Designing a nanobody against a cullin neddylation domain

The target is a cullin neddylation domain-containing protein from Peronosporaceae, possibly just one domain of it: MLTNCSPKVVKVATREVEEDRKMALQASIVRVLKTRRDILEPQLMIEVAEMLVSQFVPTATAIKQNVEILIQKEYLRRHESDPTRFLYAA

The starting nanobody, numbered sequentially along its chain, is: QVQLVESGGGLVQAGGSLRLSCVVSGSISSINYVGWYRQAPGKQRELVAAIFSSGSINYVDSVKGRFTISKDNAKKTVYLQMNSLKPEDTADYFCNLLILLGELASVWGQGTQVTVSS

Co-folded model of the target and the binder:
């Protein structure tokens, strides 16, 4: 079912939840990269998800979107020869 | 379709032992993250023990030295050995698995009740 709650209540809760989740995702991604220094995307997704599992399970799309944000902020970068491999940059 | 079935719960006297099992069925390549959680009446679900994809193991302080989590990838089974059981260990125990099968998903079992009498 696409919507089970009133649009007004769902929209407010969704925005606050999405901001909290975005912050948690970014913090988790950076923490994994600080520890690993070098990691492939599938393993990064699993390790980020396991850090968050008690709160929520992130989608692969959400992880990829926040990885892109963090690359733009120069916390990590893609490997020159393998775009699915990430390196800690800070 | 991945399913988890917990078993091994029951009634046991304080000081006793129980071994919980969580059998994983369905299309899955490997067990990465696996956790045992518990929920006592009126309380929020809490992590008891976890095996992380790194191989690291973590326990909540109240069970350290008494509980042991393990897994058998060949049998697709996760275990929680519970020794020196106390009345405060009384709860529903749930197995939790993270999978990456095209998409990330968290899978839960239905739980198994552990009751520790004094």
């Amino acid at each position: 079912m696409l919507t089970n709650c009133s649009p007004k209540v769902v929209k407010v809760a969704t925005r606050e939840v999405e901001e909290d989740r975005k912050m948690a995702l970014q913090a988790s991604i950076v923490r994994v990269l600080k520890t690993r220094r070098d990691i492939l995307e599938p393993q990064l997704m699993i390790e980020v998800a396991e850090m968050l599992v008690s709160q929520f399970v992130p989608t692969a799309t959400a992880i990829k979107q926040n990885v892109e944000i963090l690359i733009q902020k120069e916390y990590l970068r893609r490997h020159e020869s393998d775009p699915t491999r990430f390196l800690y940059a800070a | 379709q991945v399913q988890l079935v917990e078993s091994g719960g029951g009634l046991v006297q304080a000081g006793g032992s129980l071994r919980l099992s969580c059998v994983v069925s369905g299309s899955i390549s490997s067990i990465n993250y696996v956790g045992w959680y518990r929920q006592a009446p009126g309380k929020q679900r809490e992590l008891v023990a976890a095996i992380f994809s790194s191989g690291s193991i973590n326990y909540v302080d109240s069970v350290k030295g008494r509980f042991t989590i393990s897994k058998d990838n060949a049998k697709k089974t996760v275990y929680l050995q519970m020794n020196s059981l106390k009345p405060e260990d009384t709860a529903d125990y749930f197995c939790n698995l993270l999978i990456l099968l095209g998409e990330l998903a968290s899978v839960w079992g239905q739980g198994t009740q552990v009751t520790v009498s004094s």

All structures and binding outcomes here are computed predictions, and none comes from an experiment.

The first design is F52W+S53G+E103D+A105K. In the nanobody's CDR2 loop, F52 rests against target E50, while S53 hydrogen-bonds to that glutamate through both side chain and backbone. In CDR3, E103 touches target T59 and bonds to the backbone of target A60, and A105 grazes target V57. The design ranks far lower than the parent sequence, and no reliable binding pose emerges. Losing the serine hydroxyl may matter, but four simultaneous mutations leave the cause open.

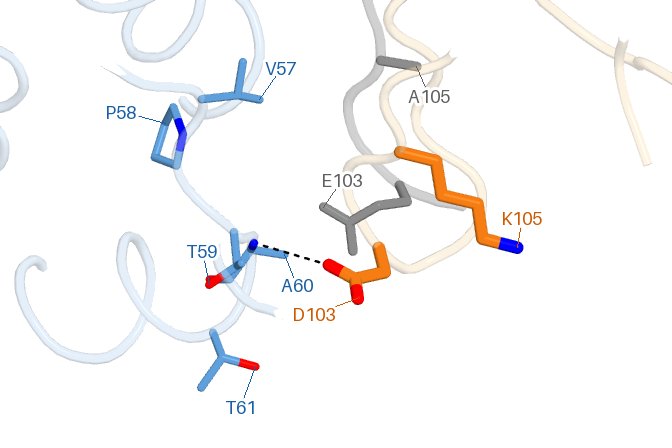
E103D and A105K are shown near target V57, T59 and A60, with old side chains gray, new ones orange and target residues blue. Each close-up shows one of several predicted models, with close polar atoms joined by dashes; the text goes by what most predictions agree on, which may be fewer bonds.

Next comes F52M+L98M+E103T+L104Q. Besides F52 and E103, this replaces two CDR3 leucines: L98, which lies against target A49 and E50, and L104, which covers target M45, A49 and P58. It ranks much lower, with no dependable pose. A polar glutamine on that nonpolar patch is one plausible cost.

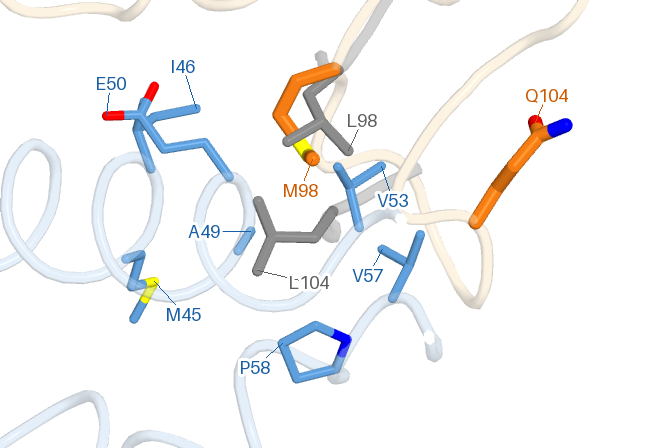
L98M and L104Q are overlaid on the parent pose beside target M45, A49, E50 and P58.

F52N+S53R changes only the two CDR2 residues that meet target E50. The pair ranks far below the parent sequence, and its placement is uncertain. Arginine could in principle pair with glutamate, but it may be too long for a site where serine bonds at close range.

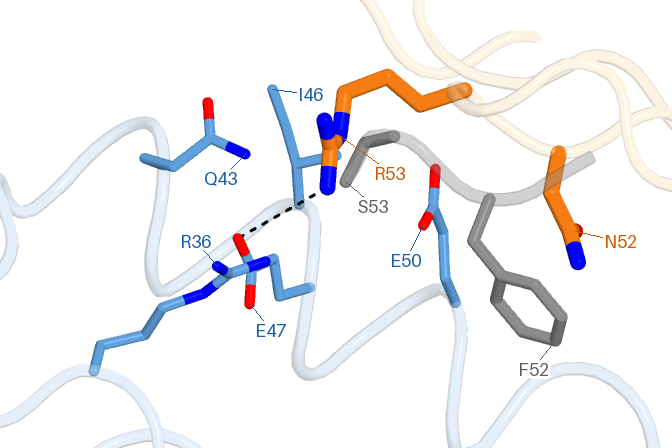
F52N and S53R are shown with target Q43, I46, E47 and E50.

F52K alone swaps the ring lying on target E50 for a flexible, positively charged chain. The ranking is about the same, so the parent sequence stays. K52 also leans on target E50, suggesting that this contact does not require an aromatic ring.

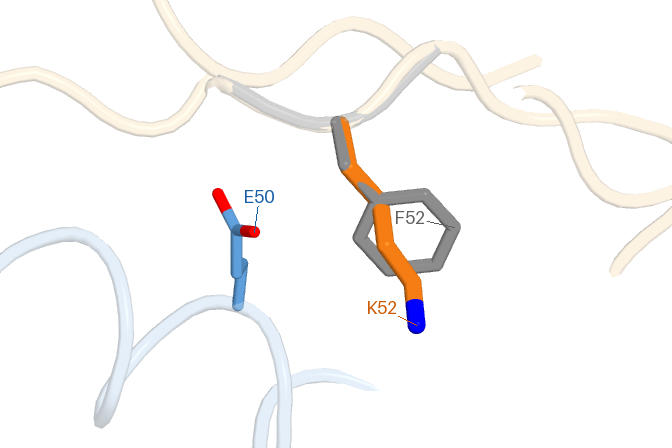
F52K is shown beside target E50.

S53R+L98H replaces the serine bonded to target E50 and the leucine against target A49 and E50. This combination ranks far lower and cannot be placed with confidence. It trades a small hydrogen-bonding group for a bulky one and a greasy side chain for a polar ring, and either could be responsible.

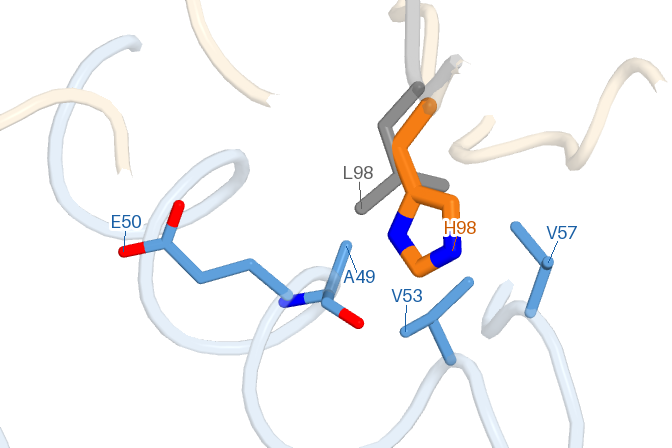
L98H is overlaid on the parent pose near target A49, E50 and V53.

F52P puts proline in place of the ring that contacts target E50. It ranks lower, without a trustworthy pose. Since lysine is tolerated here, the likely trouble is proline's constrained backbone, which could distort CDR2 right beside S53.

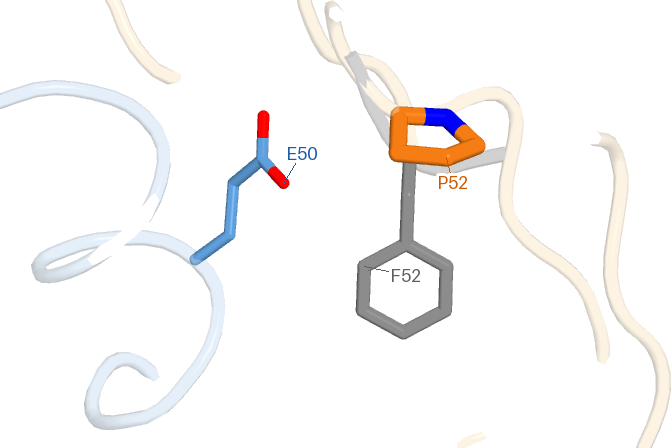
F52P is shown next to target E50.

Y33R+F52K pairs the lysine substitution with a mutation in CDR1, where Y33 lies against target E50 and V53. The design ranks higher and becomes the parent sequence. R33 packs against target E50, which K52 now only brushes. The nanobody's I31, S53 and L98 gain contact with target I46, while its L100 loses that contact. Because F52K alone makes little difference, the gain probably comes from arginine or from the pairing. Positive charge should suit the acidic target E50, although no salt bridge is evident in this model.

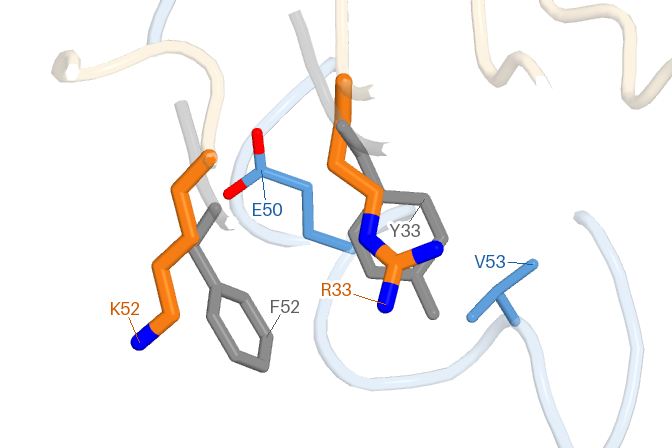
Y33R and F52K are shown with target E50 and V53.

R33P+S53G removes the arginine on target E50 together with the serine, which now hydrogen-bonds to target Q43 and E50 and touches target I46. The result ranks far lower, and no clear pose is found. Neither replacement has a side chain that can hydrogen-bond, and both could alter the shape of their loops.

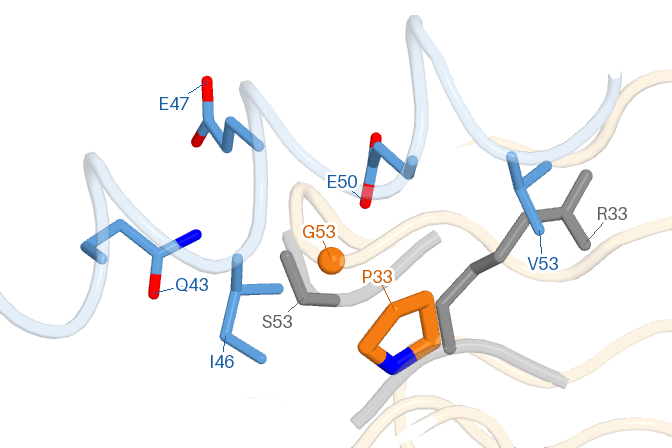
R33P and S53G are shown near target Q43, I46, E50 and V53.

S53N changes only that serine, with its bonds to target Q43 and E50. The design ranks far below the parent sequence and lacks a reliable pose. Asparagine can also hydrogen-bond, so polarity alone seems insufficient. The site probably needs the small size and exact reach of the serine hydroxyl, which would also fit the results of designs carrying glycine or arginine here.

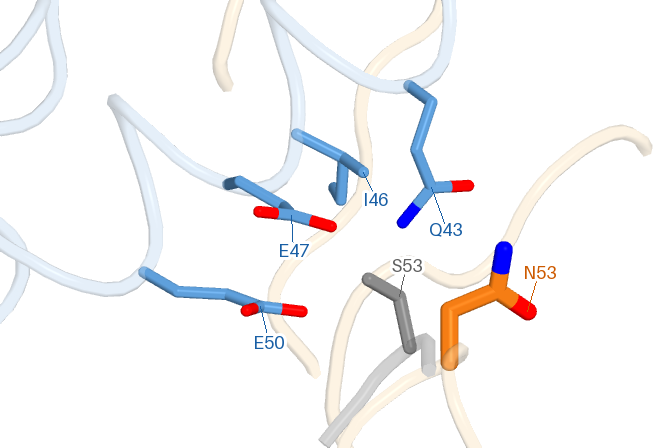
S53N is overlaid on the parent pose among target Q43, I46, E47 and E50.

In R33L+S53N+N96G+L98V, the same serine mutation is joined by changes to R33, on target E50, and L98, on target I46, A49 and E50. The nanobody's N96 has no consistent target contact. The ranking is much lower, again with uncertain placement. S53N does that much by itself, so little can be learned about the other three.

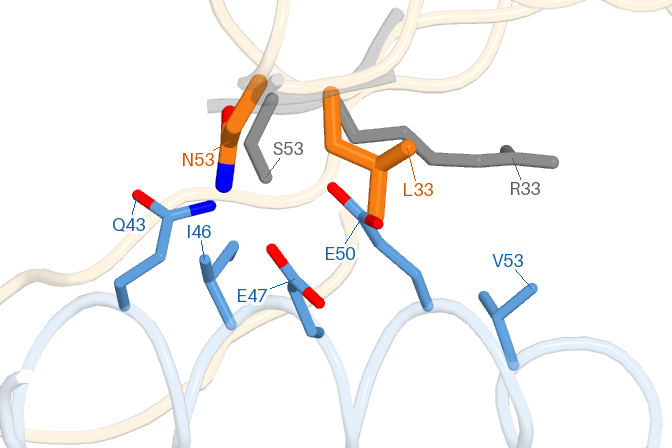
R33L and S53N are overlaid on the parent pose near target Q43, I46, E50 and V53.

G102I adds a branched side chain to a CDR3 position that only skims target A60. It ranks far lower. I102 still hardly meets the target, and the pose shifts: N32 and R33 of the nanobody gain contact with target I46, and R33 forms a salt bridge with target E50. Meanwhile I31 and S53 lose target I46, and S53 loses its bond to target Q43. Glycine may allow a loop shape that isoleucine disfavors, and a new salt bridge evidently does not guarantee a better design.

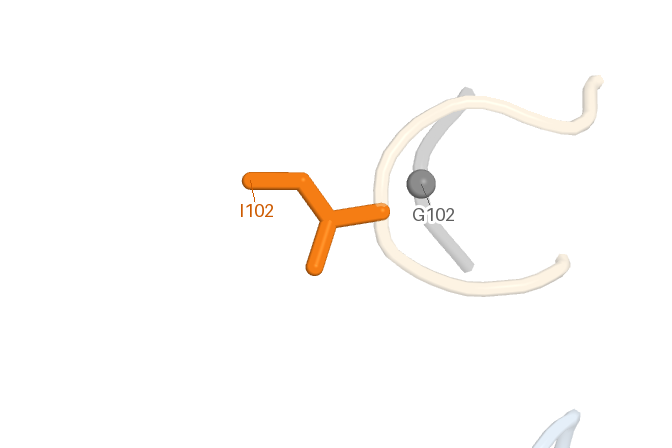
G102I is shown with no target residue near enough to be drawn.

E103D shortens by one carbon the glutamate that touches target T59 and A60 and bonds to the backbone of the latter. This design ranks higher and takes over as the parent sequence. D103 keeps the hydrogen bond but gives up the packing. A shorter chain may hold the same bond with less flexibility to lose on binding. The result also suggests that E103D was not the problem in the first design.

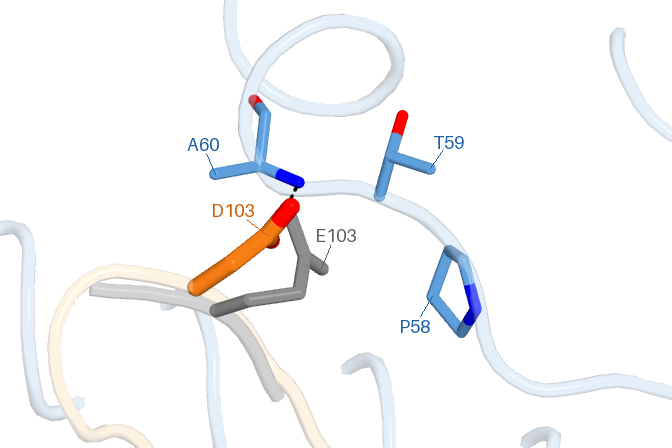
E103D is shown beside target P58, T59 and A60.

D103M+S106Y replaces the aspartate bonded to target A60 and a CDR3 serine that lightly touches target V57. Together they rank far lower, leaving no convincing pose. Methionine cannot reproduce the carboxylate's hydrogen bond, and tyrosine may crowd the edge of the interface, but the two effects are not separated.

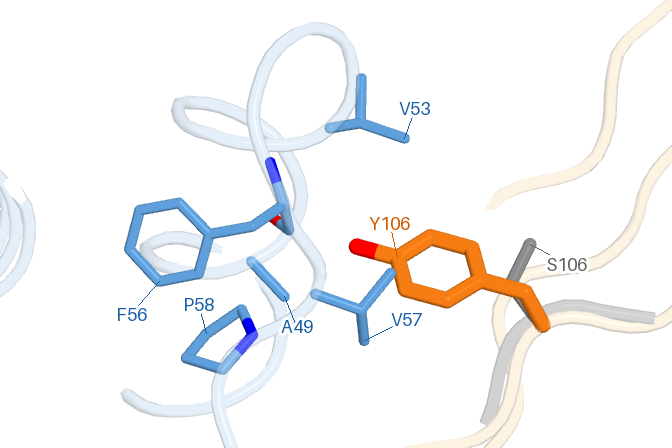
S106Y is overlaid on the parent pose near target V53, F56 and V57.

The next design is I31L+S54I+L98F+L104F. In CDR1, I31 contacts target P42 and I46, and in CDR2, S54 grazes target R36 and Q43. L98 covers target I46, A49 and E50, and L104 covers target I46, A49 and P58. The design ranks much lower. I54 now packs against target R36, Q43 and E47, and F104 reaches target M45 and I63. However, F98 loses target I46, F104 loses target P58, L100 loses target P42, and L31 has no stable contact. The larger side chains may keep the loops from settling together on the target helix.

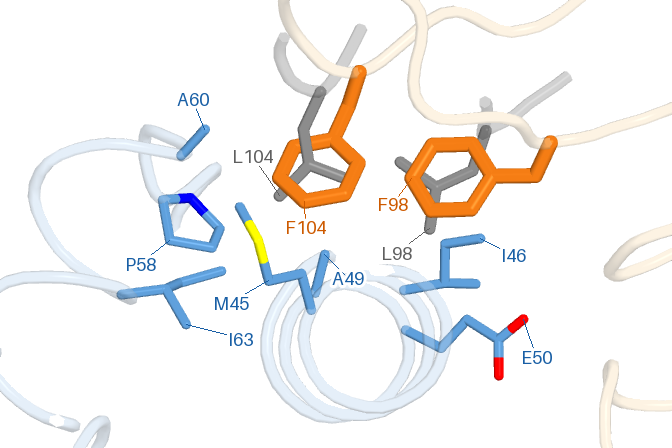
L98F and L104F are shown with target M45, I46, A49, E50, P58 and I63.

I31L+V34K+S54T+L104I revisits three of those positions, which meet target P42 and I46, R36 and Q43, and I46, A49 and P58, respectively. It also changes V34, a CDR1 residue with no regular target contact. The design ranks higher, and all four mutations enter the parent sequence. L31 now spans target P42, Q43 and I46, I104 retains target A49 and P58, and L98 extends to target V53. T54 touches the target only lightly, and K34 makes no lasting contact. Modest changes of shape may improve the fit, though no single mutation can be credited. The contrast with the previous design shows how much L31's contacts depend on the other mutations.

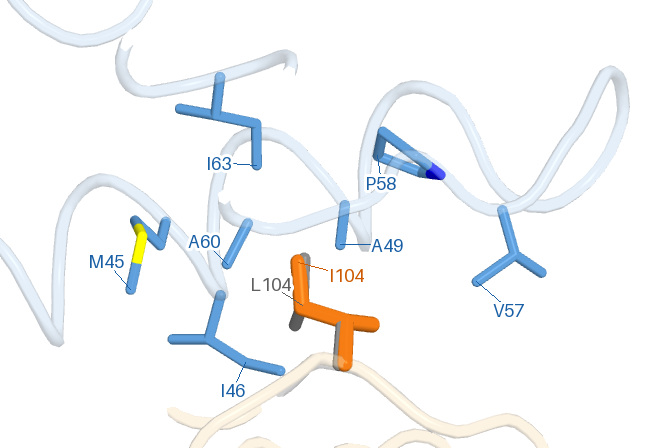
L104I is shown near target M45, I46, A49 and P58.

L31T+N32S+L98F+D103V alters L31, on target P42, Q43 and I46, and its neighbor N32, which skims target I46 and E50. It also replaces L98, on target I46, A49, E50 and V53, and D103, bonded to target A60. The ranking falls far lower, with no well-defined pose. A smaller residue at 31, a ring at 98 and the missing carboxylate at 103 could each contribute.

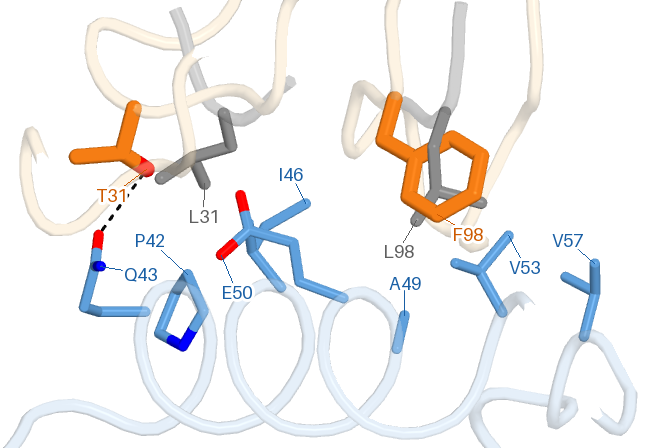
L31T and L98F are shown among target P42, Q43, I46, A49, E50 and V53.

L31Y+I99S+G102S+S106N changes the leucine on target P42, Q43 and I46, plus three CDR3 residues that lightly touch target I46, A60 and V57, respectively. It ranks far lower and adopts a different pose. Y31 only grazes target I46, and S99 and N106 have no persistent contacts. S102 gains a backbone-to-backbone hydrogen bond with target P58, which apparently cannot offset the lost packing.

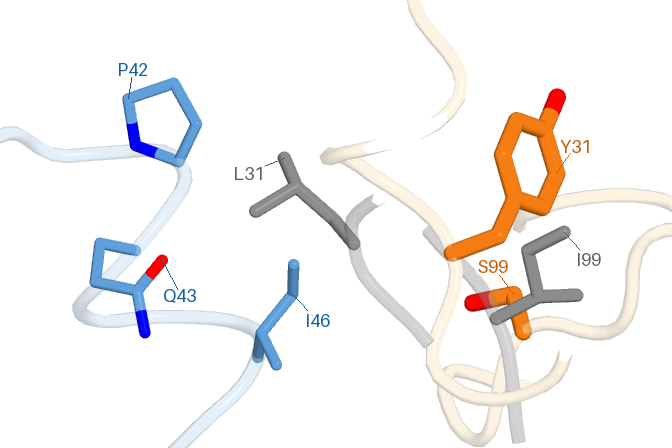
L31Y and I99S are shown near target P42, Q43 and I46.

R33G+G102D removes the arginine side chain lying on target E50 and adds an aspartate where glycine brushes target A60. This pair ranks far below the parent sequence. G33 makes a backbone hydrogen bond to target E50 and D102 touches target T59, while the nanobody's L100 loses target M45. Losing positive charge near the glutamate and restricting the CDR3 backbone are both plausible causes.

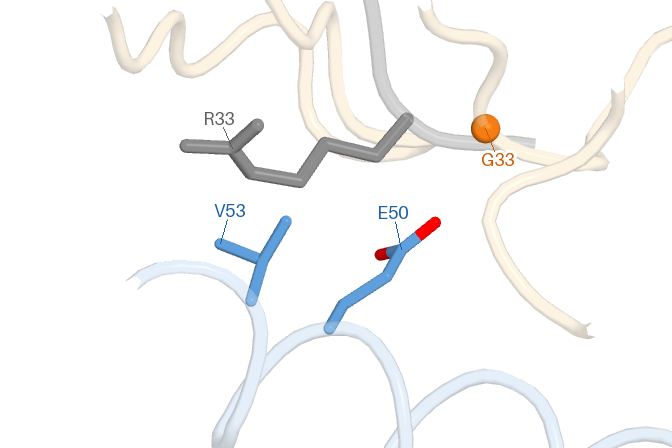
R33G is shown with target E50 and V53.

The best design overall carries I31L+Y33R+V34K+F52K+S54T+E103D+L104I. It ranks far higher than the starting nanobody, and its interface is predicted with confidence.

Its sequence is: QVQLVESGGGLVQAGGSLRLSCVVSGSISSLNRKGWYRQAPGKQRELVAAIKSTGSINYVDSVKGRFTISKDNAKKTVYLQMNSLKPEDTADYFCNLLILLGDIASVWGQGTQVTVSS

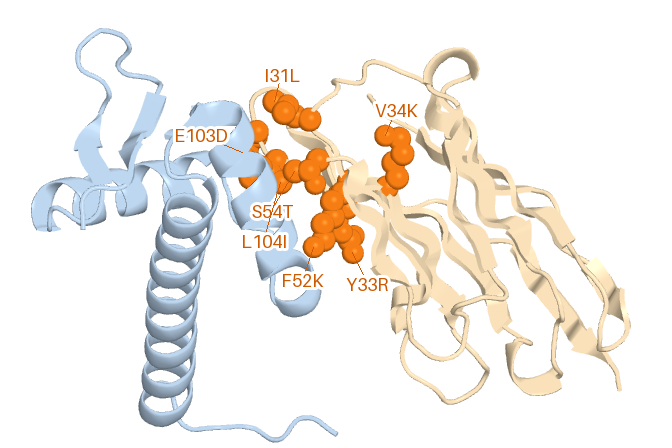
The final complex has the target in pale blue, the nanobody in pale orange and the side chains that differ from the start as orange spheres.

The predictions favor a binder that covers the target's helical face from P42 to V53 and reaches the neighboring P58 and A60. Around target E50, they favor arginine at nanobody position 33 and, most clearly, serine at 53, which also bonds to target Q43. Position 52 accepts lysine or phenylalanine. The largely nonpolar surface of target P42, M45, I46, A49, V53 and P58 is best matched by medium-sized aliphatic side chains, here L31, L98, L100 and I104. At nanobody position 103, a short carboxylate bonded to the backbone of target A60 is preferred.

The predictions argue against replacing the nanobody's S53, putting proline at 52 or giving G102 a side chain. Aromatic rings at 31, 98 and 104 also appear only in lower-ranking designs, though always alongside other mutations. On this target, an extra contact appears to be worth little if it disturbs the existing fit.